The binder covers a surface of the protein RibT where several strands, including the one that begins the chain, meet the end of a helix and neighboring loops. The patch mixes hydrophobic side chains with polar and charged ones.

RibT sequence: MLIRYKKSFEKIAMGLLSFMPNEKDLKQLQQTIKDYETDTDRQLFLWKEDEDIVGAIGVEKKDSEVEIRHISVNPSHRHQGIGKQMMDALKHLFKTQVLVPNELTQSFFERCQGQQDQDISYNN

Starting antibody Fv, with heavy (VH) and light (VL) chains: VH: EVQLVESGGGLVQPGGSLRLSCAASGFTFSKHAMNWVRQAPGKGLEWVGQIYSKALGGTTHYAESVKGRFTISRDDSKNSLYLQMNSLKTEDTAVYYCARLGGFWDDLDYWGQGTTVTVSS VL: DIVMTQTPLSLSVTPGQPASISCKSSQSVTYFEDFNFLNWVLQKPGQSPQRLIYEADRRASGVPDRFSGSGSGTDFTLKISRVEAEDVGVYYCMQSYKGYTFGQGTKLEIK

Backbone model:
């Protein structure tokens, strides 16, 4: 289920975000978390399966669009549709706003959007 | 700055029709869901309805009290929101506000000054 | 529709004293037990309504920190730690979870 990031989850959230291409520097990860903690236009969400936190999705509000800046699933829980489940929960949460990817999340976003029409994504 | 300016209010008889307008400026109107909210004299606020952005299908929703009688539309090229009110009743007498849907949480972040509709014989 | 019930409907407060307004919904307005679709709106005398609190406890830009919101599920509270003369007006809670419904309003006056 989708839950809100809180300071108590900082260590696990940094671990999940470290799988993003641009988040391999500890100093950058710390700044990224600080931005989610202090910027009212940014929200970090986590995905909880039972007692485990296995995914993260981070967004930024830009006007009336919600940009997906981070999306990550723990490697041990991949291929179970968690990325799509997080996206679907986010669409329900922000049902009046358009979700858009950035350059780093575009591939994940397209895969989640195209799970009804996903043959093209797998061949490339 | 964000501005919403309602117009088109006036006096109308029961059973009549009236069209309200809301002129928007200071933001990208086409990307926002928009709402109508009304306030009867001496009473509280009542949500009337909303229209989503065209990117979300331009879908409309209405309060049960106005469903079938009121129609919300938008013209993004004119940055304008409209409320067509048909089969007006005396209980439709109110100040009508347009309000922008703004936040992550479907809050109403900016409101116009309102326009007054009086339905009276 | 989700019915929103405010108490009290009228409140008269000496400047500098606290105020508290309750808002109860007929069904939960909380998604995933963490996301509160509950808002507070202030209408000052002769003015249009304005956003005060969103997501139950987040202050809108420019709202003083003497205003605080709390609650989840069906029970929500707006508190003013020290009422000032400029706080006079009608306070509405509004749910945005399923459609939109307002509470009846609470009129705040200065003694």
């Amino acid at each position: 289920m989708l839950i809100r990031y809180k300071k108590s989850f900082e260590k696990i959230a940094m671990g999940l975000l470290s799988f993003m291409p641009n988040e391999k520097d500890l100093k950058q990860l710390q700044q990224t978390i600080k931005d989610y903690e202090t910027d009212t236009d940014r929200q970090l969400f986590l995905w909880k399966e039972d007692e485990d936190i296995v995914g993260a999705i981070g967004v930024e509000k830009k006007d009336s669009e919600v940009e997906i800046r981070h999306i990550s699933v723990n490697p041990s829980h991949r291929h179970q549709g968690i990325g799509k489940q997080m996206m679907d929960a986010l669409k329900h949460l922000f049902k009046t706003q358009v979700l858009v990817p950035n350059e780093l999340t575009q591939s994940f976003f397209e895969r989640c959007q195209g799970q009804q029409d996903q043959d093209i994504s797998y061949n490339n | 700055e964000v501005q919403l300016v309602e117009s088109g209010g006036g006096l109308v008889q029961p059973g009549g029709s009236l069209r309200l307008s809301c002129a928007a400026s200071g933001f990208t109107f086409s990307k926002h869901a928009m709402n109508w909210v009304r306030q009867a004299p001496g009473k509280g606020l009542e949500w009337v309805g909303q229209i989503y952005s065209k990117a979300l299908g331009g879908t409309t929703h209405y309060a049960e009290s106005v469903k079938g009688r009121f129609t919300i539309s938008r013209d993004d090229s004119k940055n304008s929101l409209y409320l067509q009110m048909n089969s007006l009743k005396t209980e439709d007498t109110a100040v009508y506000y347009c309000a922008r849907l703004g936040g992550f949480w479907d809050d109403l972040d900016y409101w116009g000054q309102g326009t007054t509709v009086t339905v009276s014989s | 529709d989700i019915v929103m019930t405010q108490t009290p409907l009228s409140l008269s407060v000496t400047p500098g004293q606290p105020a508290s307004i309750s808002c109860k919904s007929s069904q939960s307005v909380t998604y995933f037990e963490d996301f509160n679709f509950l808002n507070w709106v202030l209408q000052k005398p002769g003015q249009s309504p304005q956003r005060l609190i969103y997501e139950a406890d987040r202050r809108a830009s420019g709202v003083p920190d003497r205003f605080s919101g709390s609650g989840s599920g069906t029970d929500f509270t707006l508190k003013i730690s020290r009422v000032e003369a400029e706080d006079v007006g009608v306070y509405y809670c509004m749910q945005s979870y399923k459609g939109y419904t307002f509470g009846q309003g609470t009129k705040l006056e200065i003694k």

All structures and binding effects here are predicted by a model, so experiments might tell another story. Numbering is sequential along each chain rather than by an antibody scheme. Binder residues are marked heavy or light, and the rest belong to RibT. Each variant is compared with its parent, the best design so far.

Heavy Leu56, in CDR-H2, rests against RibT's Thr96, Gln97 and Val98. What does heavy Leu56→Lys do?

Prediction: The swap is predicted to be damaging, and leucine stays. The model cannot place this variant reliably, but a charged tip may be ill suited to the snug packing that leucine provides.

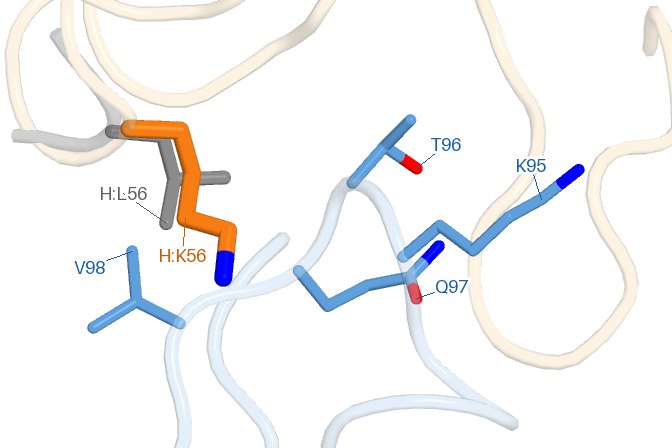
Heavy Leu56→Lys is shown with the old side chain gray, the new one orange, and RibT's Lys95, Thr96, Gln97 and Val98 blue. Dashes in these pictures mark polar contacts in a single prediction; the discussion ignores those that don't recur across predictions.

Light Phe37, in CDR-L1, touches Leu93 on the target's helix. How does light Phe37→Trp fare?

Prediction: This variant is a poorer predicted binder and is set aside. Its position on RibT is uncertain, so crowding by the larger ring is only a possible explanation.

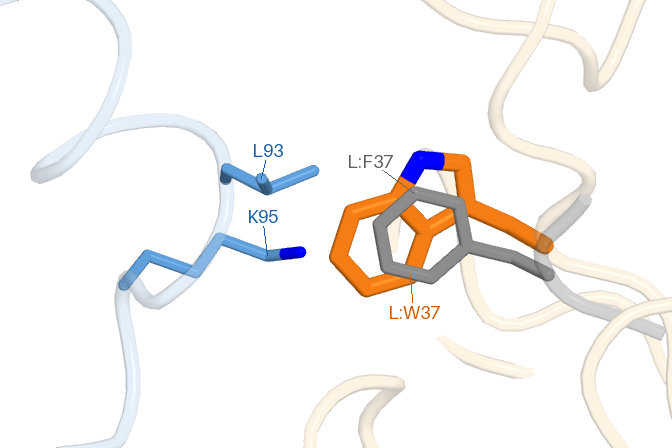
Light Phe37→Trp appears beside RibT's Leu93 and Lys95.

Heavy Gly103, in CDR-H3, makes a backbone hydrogen bond to Gln97, while light Phe32 lies against Met1, Leu2 and Ala89. What follows from heavy Gly103→Thr / light Phe32→Met?

Prediction: The pair is predicted to be advantageous, and the variant becomes the parent. Threonine keeps the backbone bond and adds packing against Lys61 and Gln97. Methionine retains the ring's partners and also reaches Trp47. Nearby, hydrogen bonds form from heavy Gly102 to Gln97 and from light Tyr31 to the Ala89 backbone. Fuller packing probably helps, though neither swap can be credited alone.

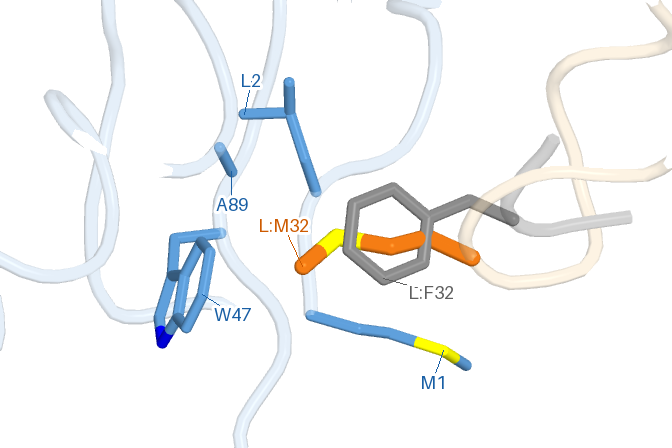
Light Phe32→Met is drawn with RibT's Met1, Leu2, Trp47 and Ala89.

Heavy Leu101 contacts Thr96, and light Glu55, in CDR-L2, forms a salt bridge with Arg4. What happens with heavy Leu101→Phe / light Glu55→Arg?

Prediction: The result is a far poorer predicted binder, so the parent stands. No dependable binding geometry emerges. The charge reversal plausibly repels Arg4, and the ring may also crowd Thr96.

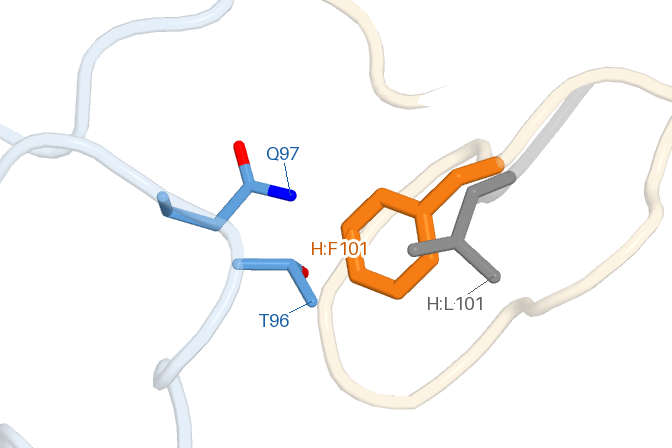
Heavy Leu101→Phe is laid onto the parent's pose near RibT's Thr96 and Gln97.

Heavy Phe104 sits among Asp41, Gln43, Val59, Lys61, Val66 and Phe94. What is the effect of heavy Phe104→Asn?

Prediction: This swap is predicted to be highly advantageous and is carried forward. Asparagine trades the broad packing for a hydrogen bond to Lys61, and some other contacts lapse, including that of heavy Trp105 with Phe45. The ring may have been covering polar groups without offering them partners, a cost that a small amide would ease.

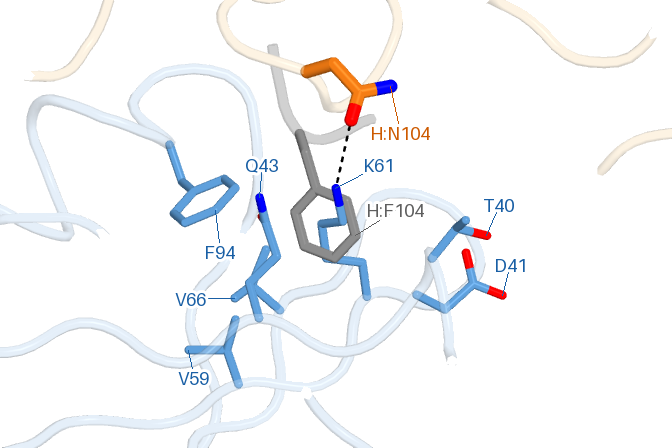
Heavy Phe104→Asn is shown among RibT's Asp41, Gln43, Val59, Lys61, Val66 and Phe94.

Heavy Thr103 now bonds through its backbone to Lys61 and touches Gln97, while light Tyr31 leans on His92. How does heavy Thr103→His / light Tyr31→Leu compare?

Prediction: Together the swaps are predicted to be severely damaging, and neither is kept. Histidine touches Lys61 and Gln97 but lacks the backbone bond. Leucine meets His92 and Leu93, and light Met32 loses Met1. The missing bond or the missing tyrosine ring could be responsible.

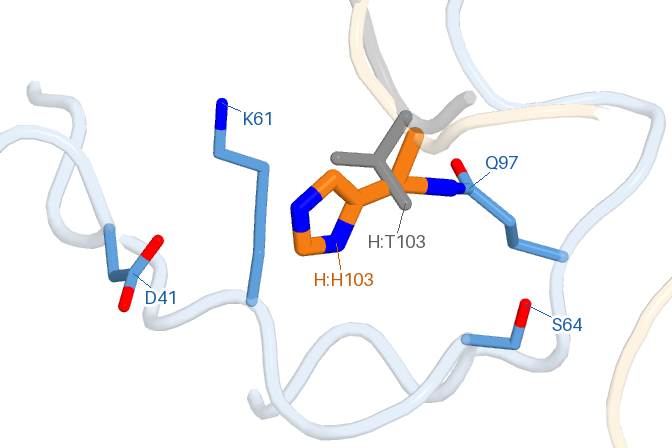
Heavy Thr103→His appears with RibT's Asp41, Lys61, Ser64 and Gln97.

Heavy Leu56 still lies along Thr96 to Val98, and light Phe35 nestles among Leu2, Ile3, Arg4, Phe45 and Leu93. What comes of heavy Leu56→Trp / light Phe35→Tyr?

Prediction: A much poorer predicted binder results, leaving the parent in place. The modelled complex is too uncertain to read for contacts. Tryptophan may be too bulky, or the tyrosine hydroxyl may be buried without a partner.

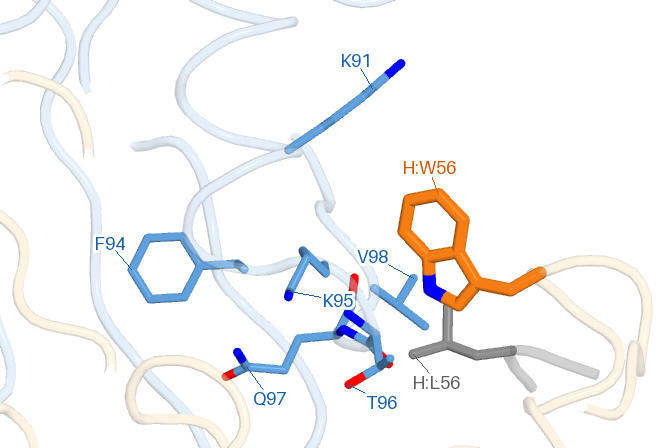
Heavy Leu56→Trp is drawn near RibT's Lys91 and the stretch from Phe94 to Val98.

Heavy Leu101, in CDR-H3, has Thr96 as its partner. What does heavy Leu101→Thr change?

Prediction: The variant is a better predicted binder and takes over as parent. Threonine still touches Thr96, while heavy Ala33 gains packing there and heavy Asp106 against Lys95. A smaller side chain may let the target's loop settle closer, which would also fit the setback in the pair containing heavy Phe101.

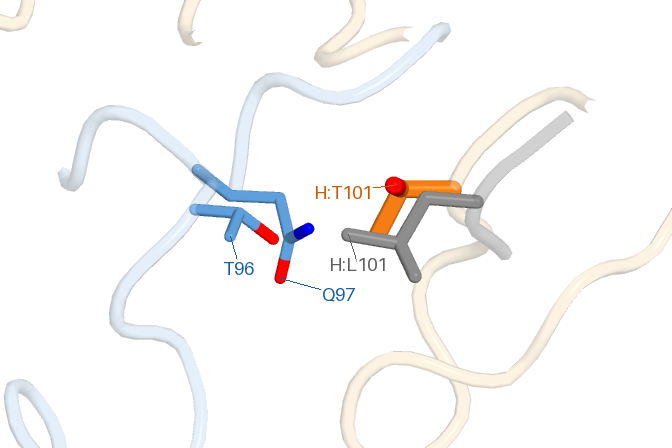
Heavy Leu101→Thr sits beside RibT's Thr96 and Gln97.

Heavy Tyr52 presses against Thr96, and heavy Asn104 hydrogen-bonds to Lys61. Where does heavy Tyr52→Met / heavy Asn104→Phe lead?

Prediction: The combination is predicted to be strongly damaging and is dropped. Methionine maintains the Thr96 contact and phenylalanine recovers its broad packing, but Lys61 loses its hydrogen bonds to heavy positions 103 and 104. This agrees with the earlier preference for asparagine, although methionine may share the blame.

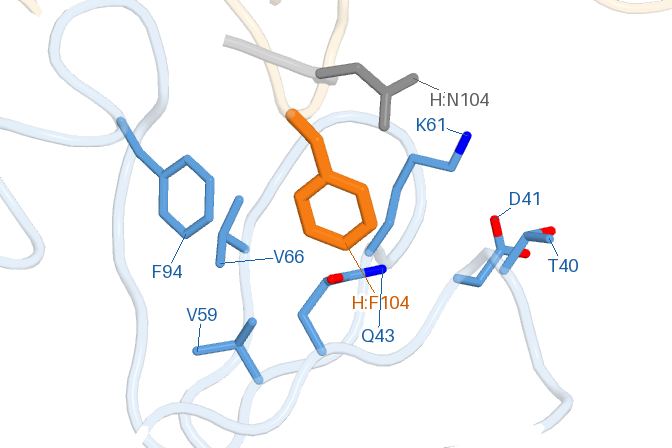
Heavy Asn104→Phe is shown among RibT's Asp41, Gln43, Val59, Lys61, Val66 and Phe94.

Heavy His32, in CDR-H1, hydrogen-bonds to Asp63 and touches Ser64, while heavy Trp105 contacts Leu93. What about heavy His32→Trp / heavy Trp105→Leu?

Prediction: These swaps give a better predicted binder, and both are retained. The new tryptophan lies against Asp63 and Ser64, and leucine preserves the Leu93 contact. Light Tyr97 reaches His92, and the Arg4 salt bridge passes from light Asp34 to light Glu55. A broad ring may suit the loop while leucine suffices at the helix, but their contributions cannot be separated.

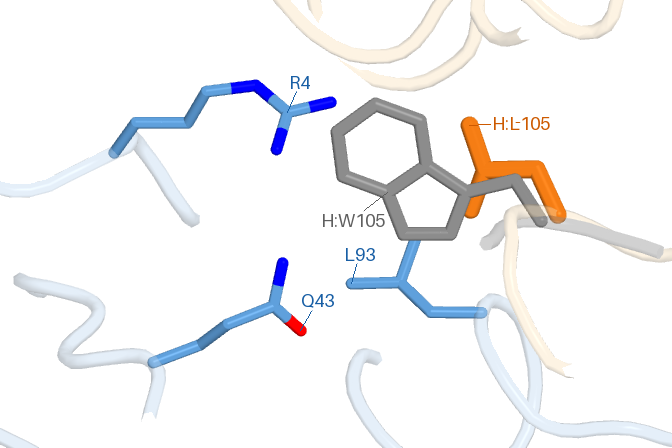
Heavy Trp105→Leu appears with RibT's Arg4, Gln43 and Leu93.

With heavy Tyr52 resting on Thr96, what does removing its hydroxyl through heavy Tyr52→Phe do?

Prediction: The swap is predicted to be tolerated, without a clear gain, so tyrosine remains. Phenylalanine covers Thr96 too, suggesting that the hydroxyl adds little.

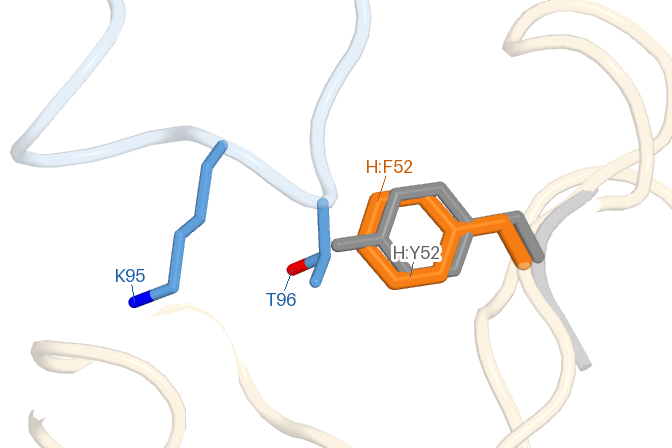
Heavy Tyr52→Phe is drawn beside RibT's Lys95 and Thr96.

Light Phe35 spans Leu2, Ile3, Arg4, Phe45 and Leu93. How does the design respond to light Phe35→Asn?

Prediction: Predicted binding is about the same, and the parent is kept. Asparagine hydrogen-bonds to the Leu2 backbone and still touches Leu93, while light Glu33 picks up Ile3. These contacts may offset the lost aromatic packing.

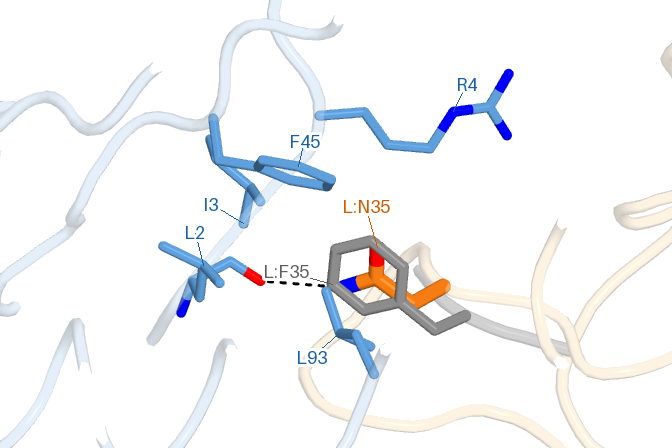
Light Phe35→Asn is shown with RibT's Leu2, Ile3, Arg4, Phe45 and Leu93.

Heavy Tyr52 and heavy Leu56 share Thr96, with the leucine extending to Gln97 and Val98. What results from heavy Tyr52→Asp / heavy Leu56→Phe?

Prediction: This pair is predicted to be tolerated but does not displace the parent. Aspartate only grazes Thr96, whereas phenylalanine covers Lys95 through Val98. Heavy Asp106 loses its bond to Thr96, and light Tyr97 gains a backbone bond to Lys95. Gains and losses may roughly cancel.

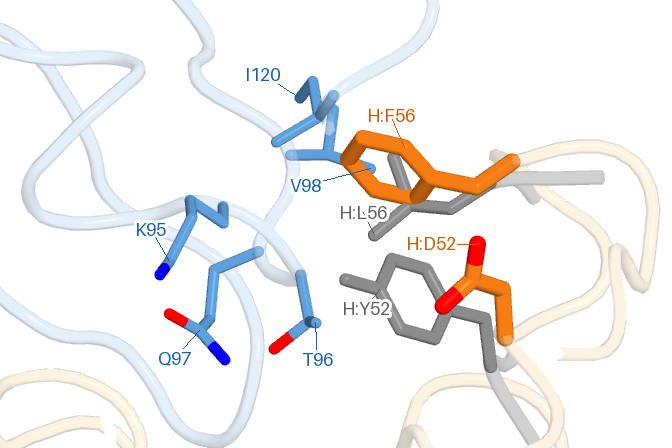
Heavy Tyr52→Asp / heavy Leu56→Phe appears near RibT's Lys95, Thr96, Gln97 and Val98.

Heavy Asp106 makes a salt bridge with Lys95 and a hydrogen bond to Thr96. What is the outcome of heavy Asp106→Gly?

Prediction: The variant is neither a better nor a poorer predicted binder, and aspartate stays. Glycine has no lasting hold on RibT, and heavy Gly102 loses its bond to Gln97, though light Tyr97 gains a backbone bond to Lys95. The salt bridge may barely repay the cost of drawing its charges out of water.

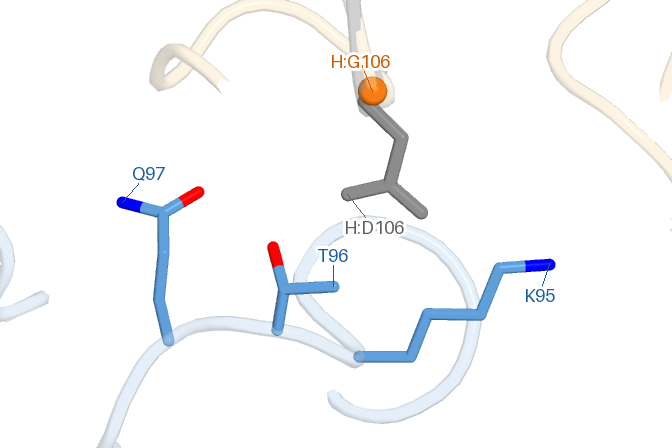
Heavy Asp106→Gly is drawn with RibT's Lys95, Thr96 and Gln97.

Light Tyr31 covers Ala89, His92 and Leu93, and light Met32 touches Met1, Leu2, Trp47 and Ala89. How does light Tyr31→Phe / light Met32→Glu turn out?

Prediction: The swaps are predicted to be tolerated together, and the parent is unchanged. Phenylalanine keeps the same helix contacts. Glutamate gives up Trp47 and Ala89 but touches Met1 and hydrogen-bonds to the Leu2 backbone, which may compensate.

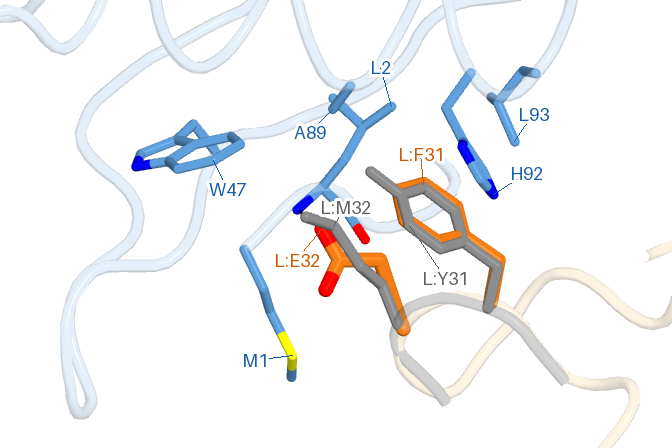
Light Tyr31→Phe / light Met32→Glu is shown with RibT's Met1, Leu2, Trp47, Ala89, His92 and Leu93.

The best design overall is a far better predicted binder than the start, and its interface is modelled with confidence. It carries heavy His32→Trp / heavy Leu101→Thr / heavy Gly103→Thr / heavy Phe104→Asn / heavy Trp105→Leu / light Phe32→Met.

Its sequence: VH: EVQLVESGGGLVQPGGSLRLSCAASGFTFSKWAMNWVRQAPGKGLEWVGQIYSKALGGTTHYAESVKGRFTISRDDSKNSLYLQMNSLKTEDTAVYYCARTGTNLDDLDYWGQGTTVTVSS VL: DIVMTQTPLSLSVTPGQPASISCKSSQSVTYMEDFNFLNWVLQKPGQSPQRLIYEADRRASGVPDRFSGSGSGTDFTLKISRVEAEDVGVYYCMQSYKGYTFGQGTKLEIK

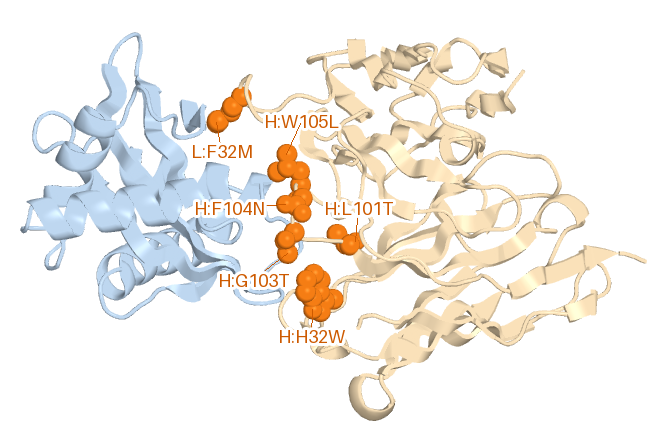
The whole final complex shows RibT in pale blue and the binder in pale orange, with side chains that differ from the start as orange spheres.

Against RibT, the predictions favor compact polar side chains in CDR-H3 facing Lys61, Thr96 and Gln97. The clearest cases are heavy Asn104 and heavy Thr101, each tested alone. Heavy Thr103 with light Met32, and heavy Trp32 with heavy Leu105, are supported as pairs. Around this center, the favored design places hydrophobic groups on the target's loop and helix, with heavy Leu56 along Thr96 to Val98 and rings at light 31 and 37 against Leu93. Acidic light Glu55 faces Arg4.

There is latitude at heavy 52 and 106, and also at light 32 and 35, where a hydrogen bond to the Leu2 backbone appears able to replace some packing. The predictions argue against phenylalanine at heavy 104, lysine at heavy 56 and tryptophan at light 37. With less certainty, because the swaps come in pairs, they also discourage bulky rings at heavy 101 and 103, tryptophan at heavy 56, leucine at light 31, tyrosine at light 35 and a positive charge at light 55.